# Redesigning a nanobody loop by loop against an IPT/TIG domain

The target is an IPT/TIG domain-containing protein from an unclassified Acidobacteriota bacterium, and the sequence shown may be only one domain of it. IPT/TIG domains have an immunoglobulin-like fold built from β-strands. The binder is a nanobody of 117 residues.

Every structure here is a model, and every verdict of better or worse comes from computed interface predictions, not from measured affinity.

Target sequence: MITLQNKPQIQVSTSRVKSGDLVFVMGTGFTPDRTAMSHLRRPDGSEYNPLRLRTNGRGEFSHKIDTTMLDTGAFEVWVEDEASKVLSNRTQFTVE

Starting design: QVQLVESGGGLVQPGGSLRLSCAASRSTSSFAAYGWYRQAPGKERESVASHTISRGTKYADSVKGRFTISRDNAKNTVYLQMNSLKPEDTAVYYCTTRENWGQEPSWGQGTQVTVSS

Modelled complex:
């Protein structure tokens, strides 16, 4: 019996939005029913305080980012599985 | 949850001035962003002025040099000073704030500004 360890992975619903629109961050491969920490980097390179998310029984989540009053430019998002301390891939979206 | 109440709108002649106020139910000193949006009939809502930690203050091109956003943390109030008003500034103006990027912004109910001779 071979057990494969899932790797936390995220995707964003779109890579480009107008200010005021929503971006959804969808995660898979996280520890089920636990905390995940979502990180967001601003276009100037600084980071917001992380957000606490909860994964479901399948190790998944979806959270939204309302881009109202965020800076314009490229943002980078990644999520930490708090139980394992493993970071997801990083992905970007641009606010116009 | 933050409640926002706008005031200061009204009818004004072209070239006139108005100062909009937005009273917040919580301390404005902790807001990560605050701003003013407007929506004219038949148009999409648009940003007029905003302040964010990383970018500072930004104005729509159509209002630069005429409008000034400010904050008075002692009064938990955000302001929009509008000078040299034009008919195209006619809209409902909404105050908006957010405490962090993971929360949806809070919005006021809006205040009507009408610029007409």
């Amino acid at each position: 019996m071979i057990t494969l360890q899932n790797k936390p992975q995220i995707q964003v619903s779109t890579s480009r939005v107008k200010s005021g629109d929503l971006v959804f961050v969808m995660g898979t491969g996280f520890t089920p029913d636990r905390t995940a920490m979502s990180h967001l980097r601003r276009p100037d390179g600084s980071e917001y305080n992380p957000l606490r998310l909860r994964t479901n029984g399948r190790g998944e989540f979806s959270h939204k980012i309302d881009t109202t009053m965020l800076d314009t430019g490229a943002f980078e998002v990644w999520v930490e599985d708090e139980a394992s301390k493993v970071l997801s891939n990083r992905t970007q979206f641009t606010v116009e | 949850q933050v409640q926002l109440v706008e005031s200061g709108g009204g009818l004004v002649q072209p070239g006139g001035s108005l100062r909009l106020s937005c009273a917040a139910s919580r301390s404005t000193s902790s807001f990560a962003a605050y701003g003013w949006y407007r929506q004219a009939p038949g148009k999409e809502r648009e940003s007029v002025a905003s302040h964010t930690i990383s970018r500072g203050t930004k104005y729509a091109d159509s209002v630069k040099g005429r409008f000034t956003i400010s904050r008075d943390n002692a009064k938990n109030t955000v302001y929009l000073q509008m000078n040299s008003l034009k008919p195209e500034d006619t809209a409902v103006y909404y105050c908006t704030t957010r405490e962090n990027w993971g929360q949806e912004p809070s919005w006021g109910q809006g205040t009507q500004v009408t610029v007409s001779s």

The starting nanobody leans on the target mostly through its third loop, CDR3. The binder's Trp101 is the largest contact. It lies against a patch formed by the target's Ser38, His39, Leu40, Tyr48, Leu51, His63 and Ile65, and its side chain hydrogen-bonds to the backbone of Asn49. Nearby, the binder's Arg98 reaches the backbone of the target's Asp66 and Thr68 and rests against Met69, while Glu104 forms a salt bridge with Lys64 and Pro105 sits against Asp66 and Thr68.

The rest of the surface is lighter. Ala33, Tyr37 and Thr96 of the binder gather around the target's Met69, and Trp107 touches Thr68. In CDR2, Arg55 pairs with the target's Asp71, and Ser54 lies against Arg42.

Each mutant below is built on the best design so far and compared with it.

## 1. G102P/P105Y

This mutant changes two CDR3 positions, and its predicted binding is weaker, so the starting design stays in place. Gly102 makes only a slight contact with the target's Leu51, whereas Pro105 sits firmly against Asp66 and Thr68. The mutant's modelled pose is too uncertain to show new contacts. A likely factor is that tyrosine is much bulkier than the compact proline it replaces, but the two substitutions can't be separated.

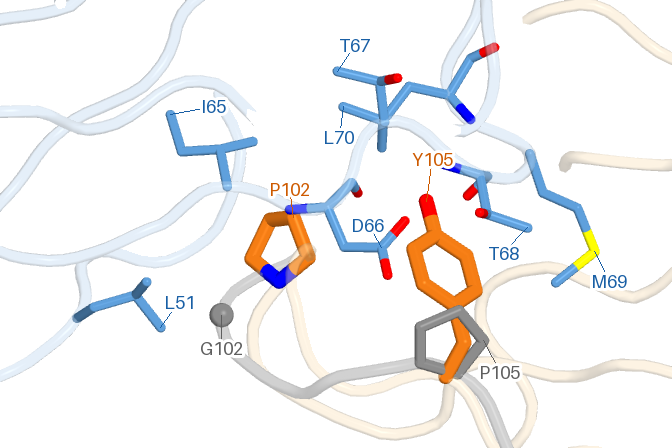
Close-up of G102P/P105Y laid onto the earlier design's pose, with the old side chains in gray, the new ones in orange and target residues, including Asp66, Thr68 and Met69, in blue. These views use one predicted model apiece and draw its polar contacts as dashes; the description keeps to bonds found in a majority of the models.

## 2. Y34L/T52I/G102A

With one substitution in each CDR loop, this mutant is predicted to destabilize the complex, and none of the three is kept. All the original residues are marginal: Tyr34 grazes the target's Met69, Thr52 grazes Met69 and Asp71, and Gly102 grazes Leu51. The model gives no dependable picture of the replacements. Contacts this slight don't explain the result.

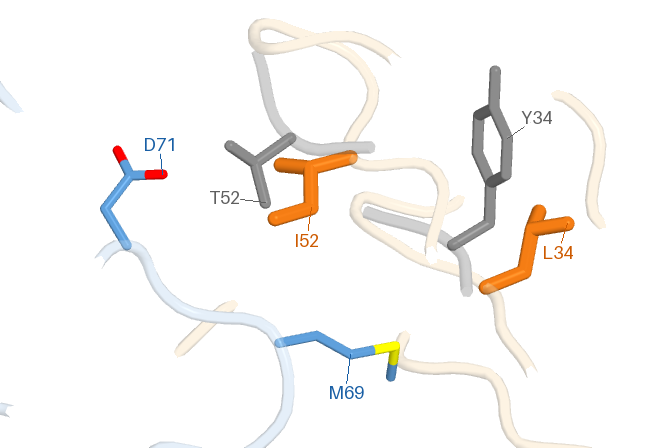
Close-up of T52I and Y34L near the target's Met69 and Asp71.

## 3. Y34P/R55K

The modelled interaction gets weaker with this pair, and the starting design remains the reference. Arg55 forms a salt bridge with the target's Asp71, while Tyr34 only brushes Met69. No trustworthy contacts can be read for the mutant. Lysine keeps the positive charge, so loss of charge is probably not the cause; the rigid proline at position 34 may matter as much as the change at 55.

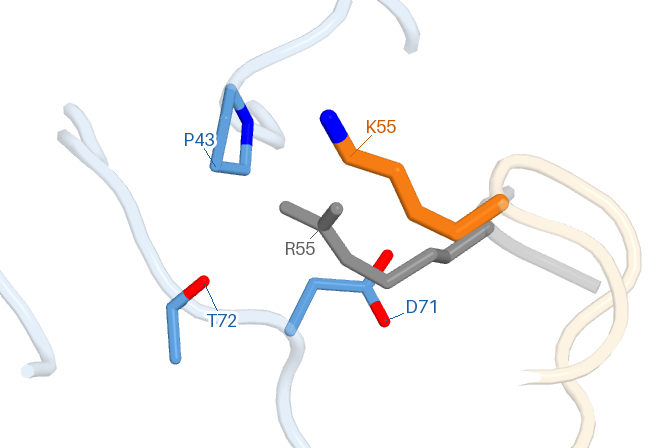
Close-up of R55K near the target's Pro43, Asp71 and Thr72.

## 4. Y34K/R98T/N100Y

This mutant is expected to hurt binding by a large margin, and it is dropped. Of the three original residues, only Arg98 is a substantial contact: its side chain hydrogen-bonds to the backbone of the target's Asp66 and Thr68 and rests against Met69. Tyr34 and Asn100 contribute little. The new pose is unreliable, but threonine is probably too short to do arginine's job. The other two substitutions may still share the blame.

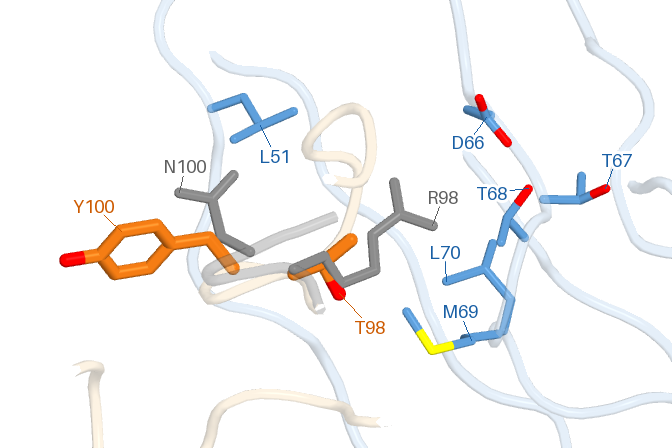
Close-up of R98T and N100Y laid onto the earlier design's pose, near the target's Leu51, Asp66, Thr68 and Met69.

## 5. G102I/P105K

Predicted binding is weaker again, so Gly102 and Pro105 both stay. The proline's contact with the target's Asp66 and Thr68 is the larger one at stake, and the model doesn't settle on where the new side chains go. A lysine near Asp66 brings opposite charges together, which might look attractive. Any such benefit seems not to make up for what the pair of substitutions costs.

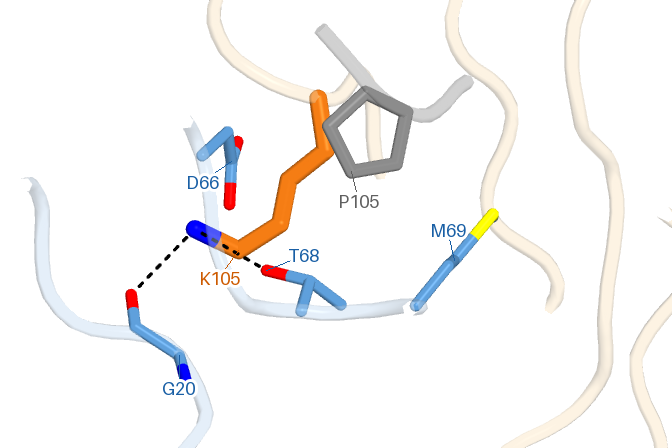
Close-up of P105K near the target's Gly20, Asp66, Thr68 and Met69.

## 6. I53R

This single CDR2 substitution leaves predicted binding about the same, and it isn't carried forward. Ile53 has no steady contact with the target, and neither does the arginine that replaces it. The flat result fits a side chain that, in this pose, has nothing to act on.

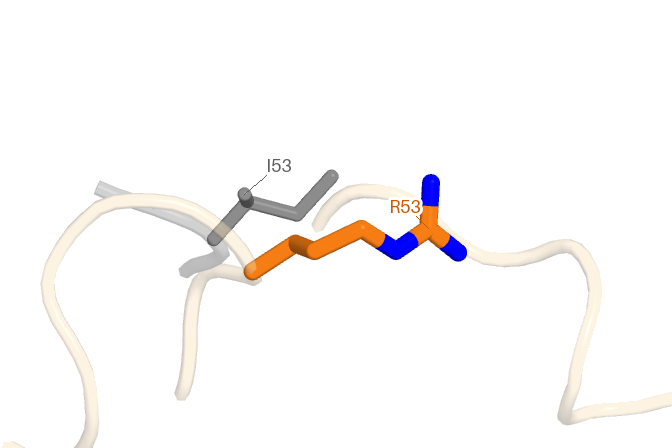
Close-up of I53R, with the old binder laid onto the new pose and no target residue close enough to be drawn.

## 7. W101E/Q103W

Here the tryptophan at 101 gives way to glutamate while a new one appears at 103, and the predicted binding is stronger. Both substitutions are carried forward.

The pose shifts, and Trp103 takes over the whole patch that Trp101 held: the target's Ser38, His39, Leu40, Tyr48, Leu51, His63 and Ile65, plus the hydrogen bond to the backbone of Asn49. Glu101 now rests against Asn49. Arg98 also reaches Leu70, and the backbone of Asn100 bonds to Arg42. The price is Glu104's salt bridge with Lys64. The patch probably favors a large aromatic side chain, and position 103 appears to deliver it with better surroundings.

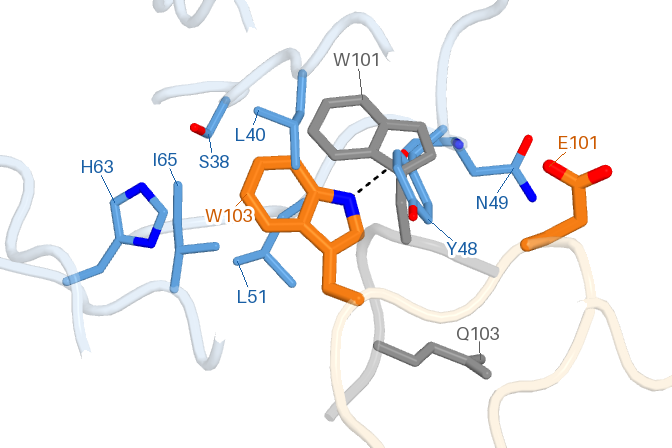
Close-up of W101E/Q103W, with the old binder laid onto the new pose, near the target's Leu40, Tyr48, Asn49, Leu51, His63 and Ile65.

## 8. S54A/R55K

For this CDR2 pair the prediction is essentially unchanged, and Ser54 and Arg55 stay. Ser54 loses its hydrogen bond to the target's Asp71, though Ala54 still lies against that residue. Arg55 had bonded to the backbone of Leu70 and touched Asp71 and Thr72; Lys55 makes only glancing contact with the last two. Contacts are lost without a predicted penalty, which suggests that this edge was adding little in this pose.

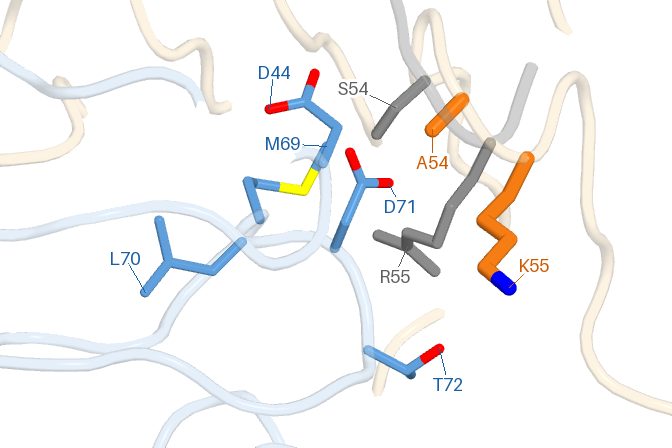
Close-up of S54A/R55K near the target's Asp44, Leu70, Asp71 and Thr72.

## 9. G35Q/R98K/N100K

This trio is predicted to destabilize the complex severely, and the best design so far is unchanged. Arg98 again has the most to lose, with side-chain hydrogen bonds to the backbone of the target's Asp66 and Thr68 and contacts with Met69 and Leu70. Asn100 offers a backbone bond to Arg42, and Gly35 sits lightly by Met69. No reliable mutant pose emerges. Lys98 keeps the positive charge, so charge alone is probably not what position 98 supplies, though three changes came together.

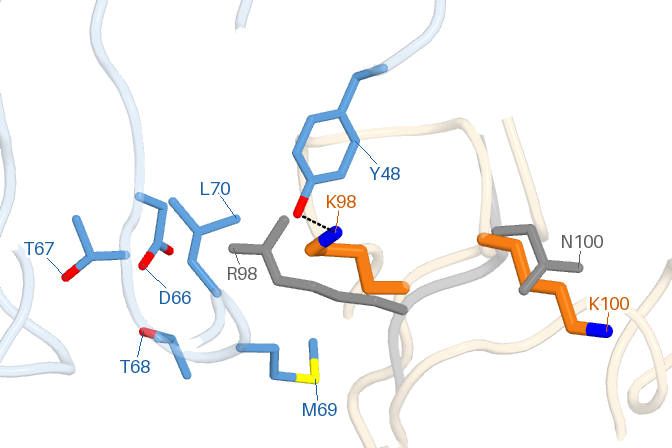
Close-up of R98K and N100K near the target's Tyr48, Asp66, Thr68, Met69 and Leu70.

## 10. G35A

Adding a single methyl group in CDR1 makes no real difference to predicted binding, and Gly35 is retained. Ala35 does make fuller contact with the target's Met69, and Glu101 gains a hydrogen bond to the backbone of Asn49. Against that, Pro105 loses its contact with Thr68. These small gains and losses plausibly cancel.

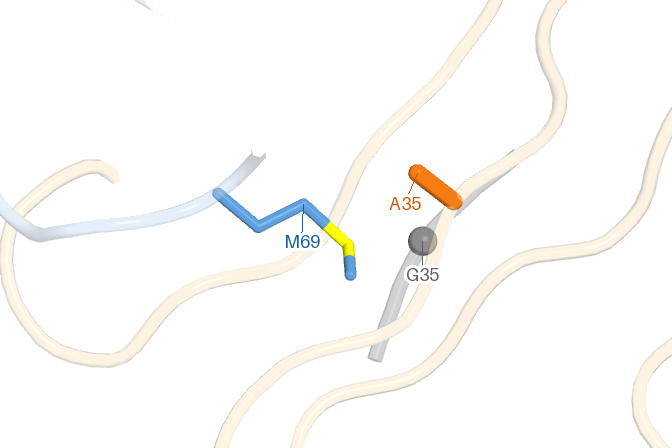
Close-up of G35A near the target's Met69.

## 11. P105E

This lone substitution is expected to hurt binding badly, and Pro105 stays. Because nothing else changes, the result belongs to position 105 itself. Proline sits against the target's Asp66 and Thr68, and the mutant has no dependable pose to compare. The likely problem is that glutamate replaces a compact, uncharged contact with a negative charge close to another one, on Asp66.

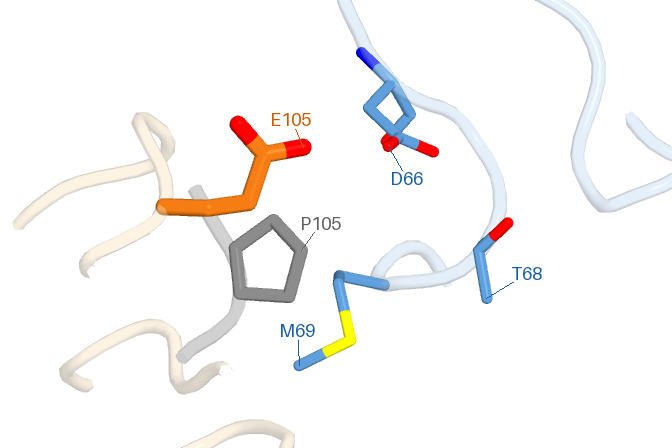
Close-up of P105E near the target's Asp66, Thr68 and Met69.

## 12. I53R/N100T

The modelled interaction gets stronger with this pair, and both substitutions are carried forward. Arg53 forms a salt bridge with the target's Asp44, and its backbone bonds to Asp71. Thr100 keeps the backbone bond to Arg42 that Asn100 had, while Arg55's side chain gains a bond to the backbone of Glu96.

I53R made no difference on its own before the pose shifted. Its opposite charge to Asp44 may now be useful, but N100T could also contribute.

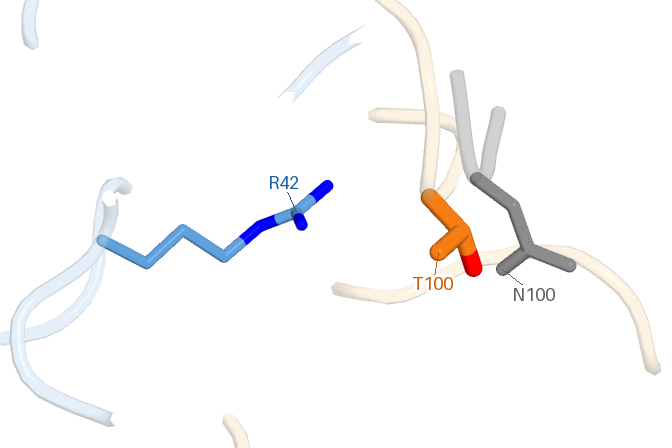
Close-up of N100T near the target's Arg42.

## 13. R55F/R98S

Removing two arginines at once is predicted to weaken binding greatly, and neither change is kept. Arg55 touches the target's Thr72 and bonds to the backbone of Glu96. Arg98 bonds to the backbone of Asp66 and Thr68 and lies against Leu70. The mutant's pose can't be trusted in detail. Serine is far shorter than arginine, which probably costs the contacts at 98; how much R55F adds is unclear.

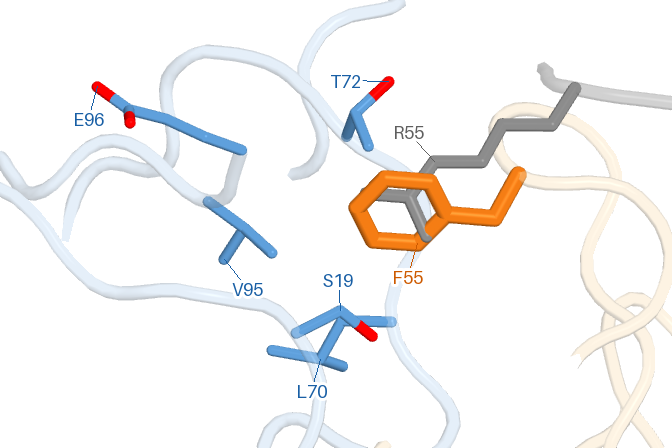
Close-up of R55F near the target's Ser19, Leu70, Thr72, Val95 and Glu96.

## 14. G102R

This substitution is expected to help, and Arg102 joins the best design so far. Its own contact is no greater than before: like Gly102, it only skims the target's Tyr48. The visible gain is next door, where the backbones of Glu101 and the target's Asn49 now share a hydrogen bond. That may be part of the benefit, but the contacts don't fully explain it.

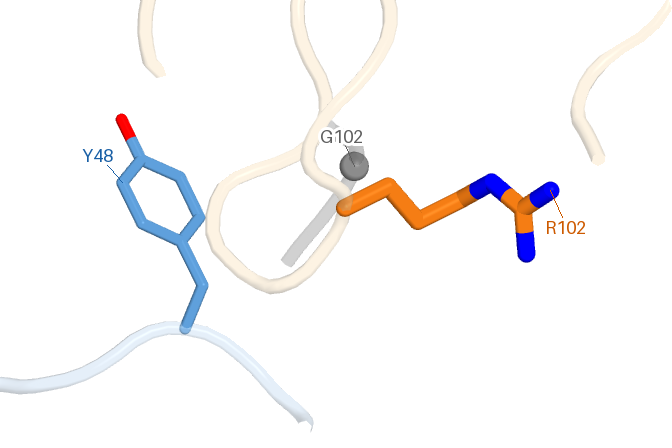
Close-up of G102R near the target's Tyr48.

## 15. T100N/E101R/R102Y

Three neighboring CDR3 residues change, predicted binding is stronger, and all three substitutions are carried forward. Asn100, a return to the starting residue, keeps the backbone bond to the target's Arg42. Arg101 preserves the backbone-to-backbone bond with Asn49 and adds side-chain contact with it. Tyr102 still makes only a light touch on Tyr48. The longer Arg101 may account for some of the gain, but no single substitution can claim it.

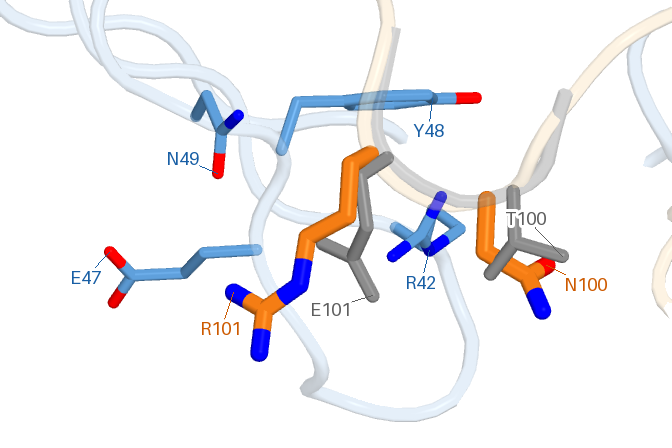
Close-up of T100N and E101R near the target's Arg42, Glu47, Tyr48 and Asn49.

## 16. R98N

On its own, this substitution is predicted to weaken binding by a large margin, so Arg98 stays. Here the mutant's contacts are readable. Asn98 bonds to the backbone of the target's Met69, but the bonds to Asp66 and Thr68 and the contact with Leu70 are gone. Elsewhere, Ser50 loses Met69, Arg55 loses its bond to Glu96 and Trp103 loses His39, while Thr52 gains a bond to Asp71. The shorter asparagine probably can't span the same stretch of target.

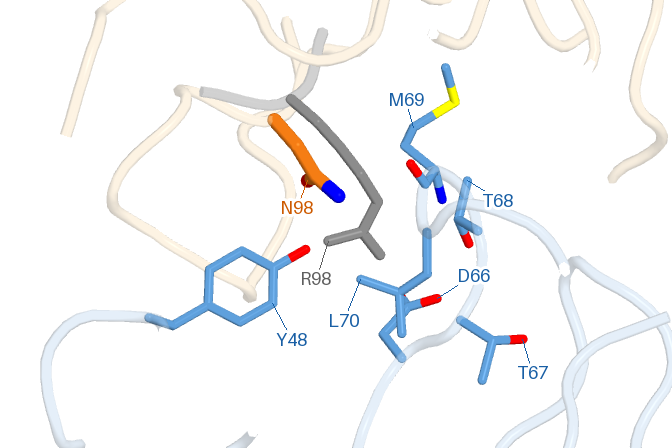
Close-up of R98N near the target's Asp66, Thr68, Met69 and Leu70.

## 17. R101S/W103T/P105H

This CDR3 trio is expected to be strongly destabilizing, and all three original residues remain. Trp103 covers the broad patch from the target's Ser38 to Ile65, Arg101 holds Asn49, and Pro105 touches Asp66. The model offers no firm replacement contacts. Threonine is small and not aromatic, so it probably can't fill tryptophan's place, but the other two losses may count as well.

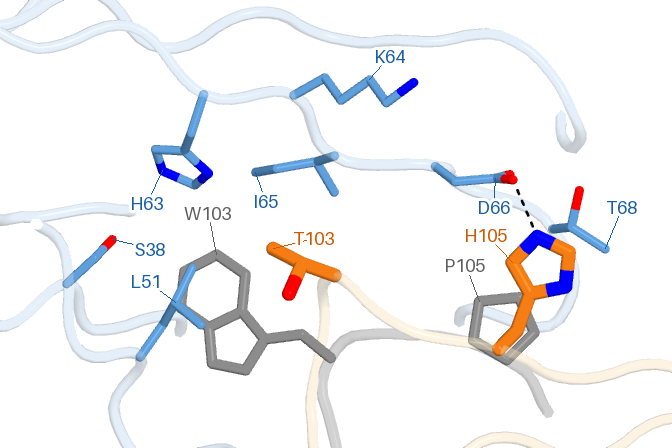
Close-up of W103T and P105H near the target's Ser38, Leu51, His63, Ile65, Asp66 and Thr68.

## 18. R53N/R55I/P105H

Predicted binding is much weaker for this mutant, which leaves the best design so far untouched. Arg53 contributes a backbone bond to the target's Asp71. Arg55 bonds to the backbone of Leu70 and Glu96 and touches Thr72, and Pro105 rests against Asp66. The new arrangement is too uncertain to read. Isoleucine can't form arginine's side-chain hydrogen bonds, a probable loss, though its share of the damage is unknown.

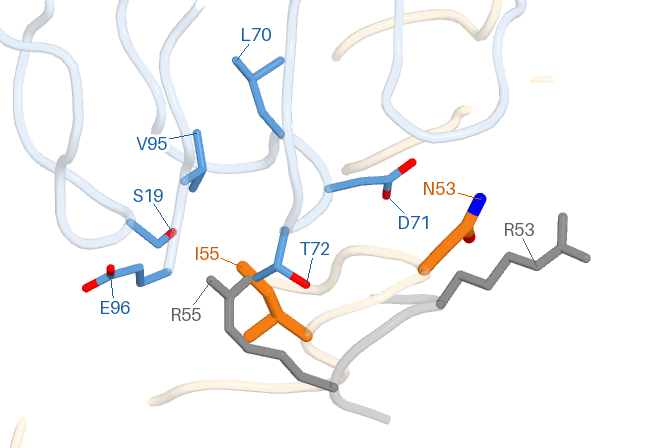
Close-up of R53N and R55I near the target's Ser19, Leu70, Asp71, Thr72 and Glu96.

## 19. T96S/R98N

This pair is predicted to destabilize the complex by a wide margin, and it is not adopted. Thr96 touches the target's Met69, and Arg98 provides its usual bonds to the backbone of Asp66 and Thr68. The mutant's pose is not dependable. R98N alone already carries a large predicted penalty, so it probably explains much of this one; the effect of T96S can't be isolated.

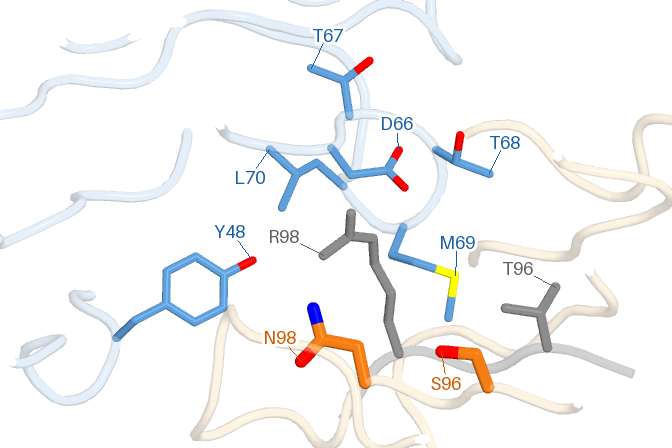
Close-up of T96S/R98N near the target's Asp66, Thr68, Met69 and Leu70.

## The design that comes out ahead

The overall best is the T100N/E101R/R102Y mutant. It differs from the starting design by I53R, W101R, G102Y and Q103W, and its predicted binding is far stronger, with moderate confidence in the modelled interface.

Final design: QVQLVESGGGLVQPGGSLRLSCAASRSTSSFAAYGWYRQAPGKERESVASHTRSRGTKYADSVKGRFTISRDNAKNTVYLQMNSLKPEDTAVYYCTTRENRYWEPSWGQGTQVTVSS

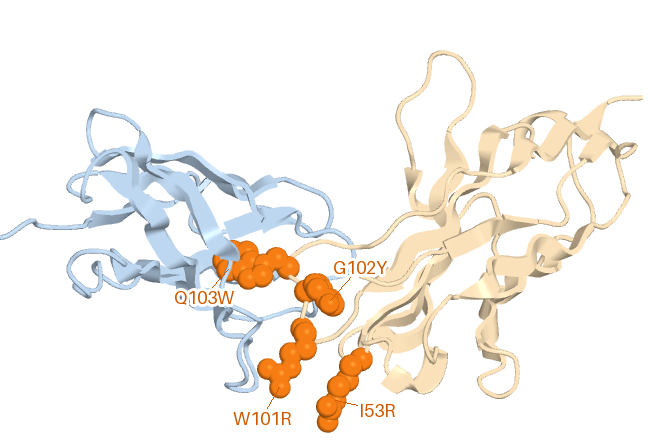
The whole final complex, with the target in pale blue, the binder in pale orange and the side chains that differ from the start as orange spheres.

## What this target wants from a binder

The predictions favor a large aromatic side chain on the patch formed by the target's Ser38, His39, Leu40, Tyr48, Leu51, His63 and Ile65. Tryptophan fills it, and position 103 looks like a better place for it than 101, although that move involved two substitutions. With Trp103 in place, 101 can hold a residue that engages Asn49, and arginine appears in the best design.

Position 98 calls for arginine, which reaches the backbone of Asp66 and Thr68 while covering Met69 and Leu70. Asparagine alone is predicted to be very costly, and mutants containing threonine, lysine or serine there also fare far worse, though alongside other changes.

Position 105 favors compact, uncharged proline. Glutamate alone is strongly disfavored beside Asp66, and every mutant with tyrosine, lysine or histidine there loses ground too, in combination with other substitutions.

CDR2 is more forgiving and more dependent on the pose. Arginine at 53 shows no benefit at first, then appears in an improved pair. Arg55 makes useful-looking bonds, yet lysine there is tolerated in one pairing. Position 102 also depends on context: proline, alanine and isoleucine appear in weaker mutants before the pose shifts, while arginine alone helps afterward and tyrosine belongs to the best design.

One loose end is Glu104, whose negative charge now sits close to the target's Asp66 without its former salt bridge to Lys64. No mutant here tests that position. For the rest, the predictions favor keeping Arg98, Trp103 and Pro105 fixed and exploring around them.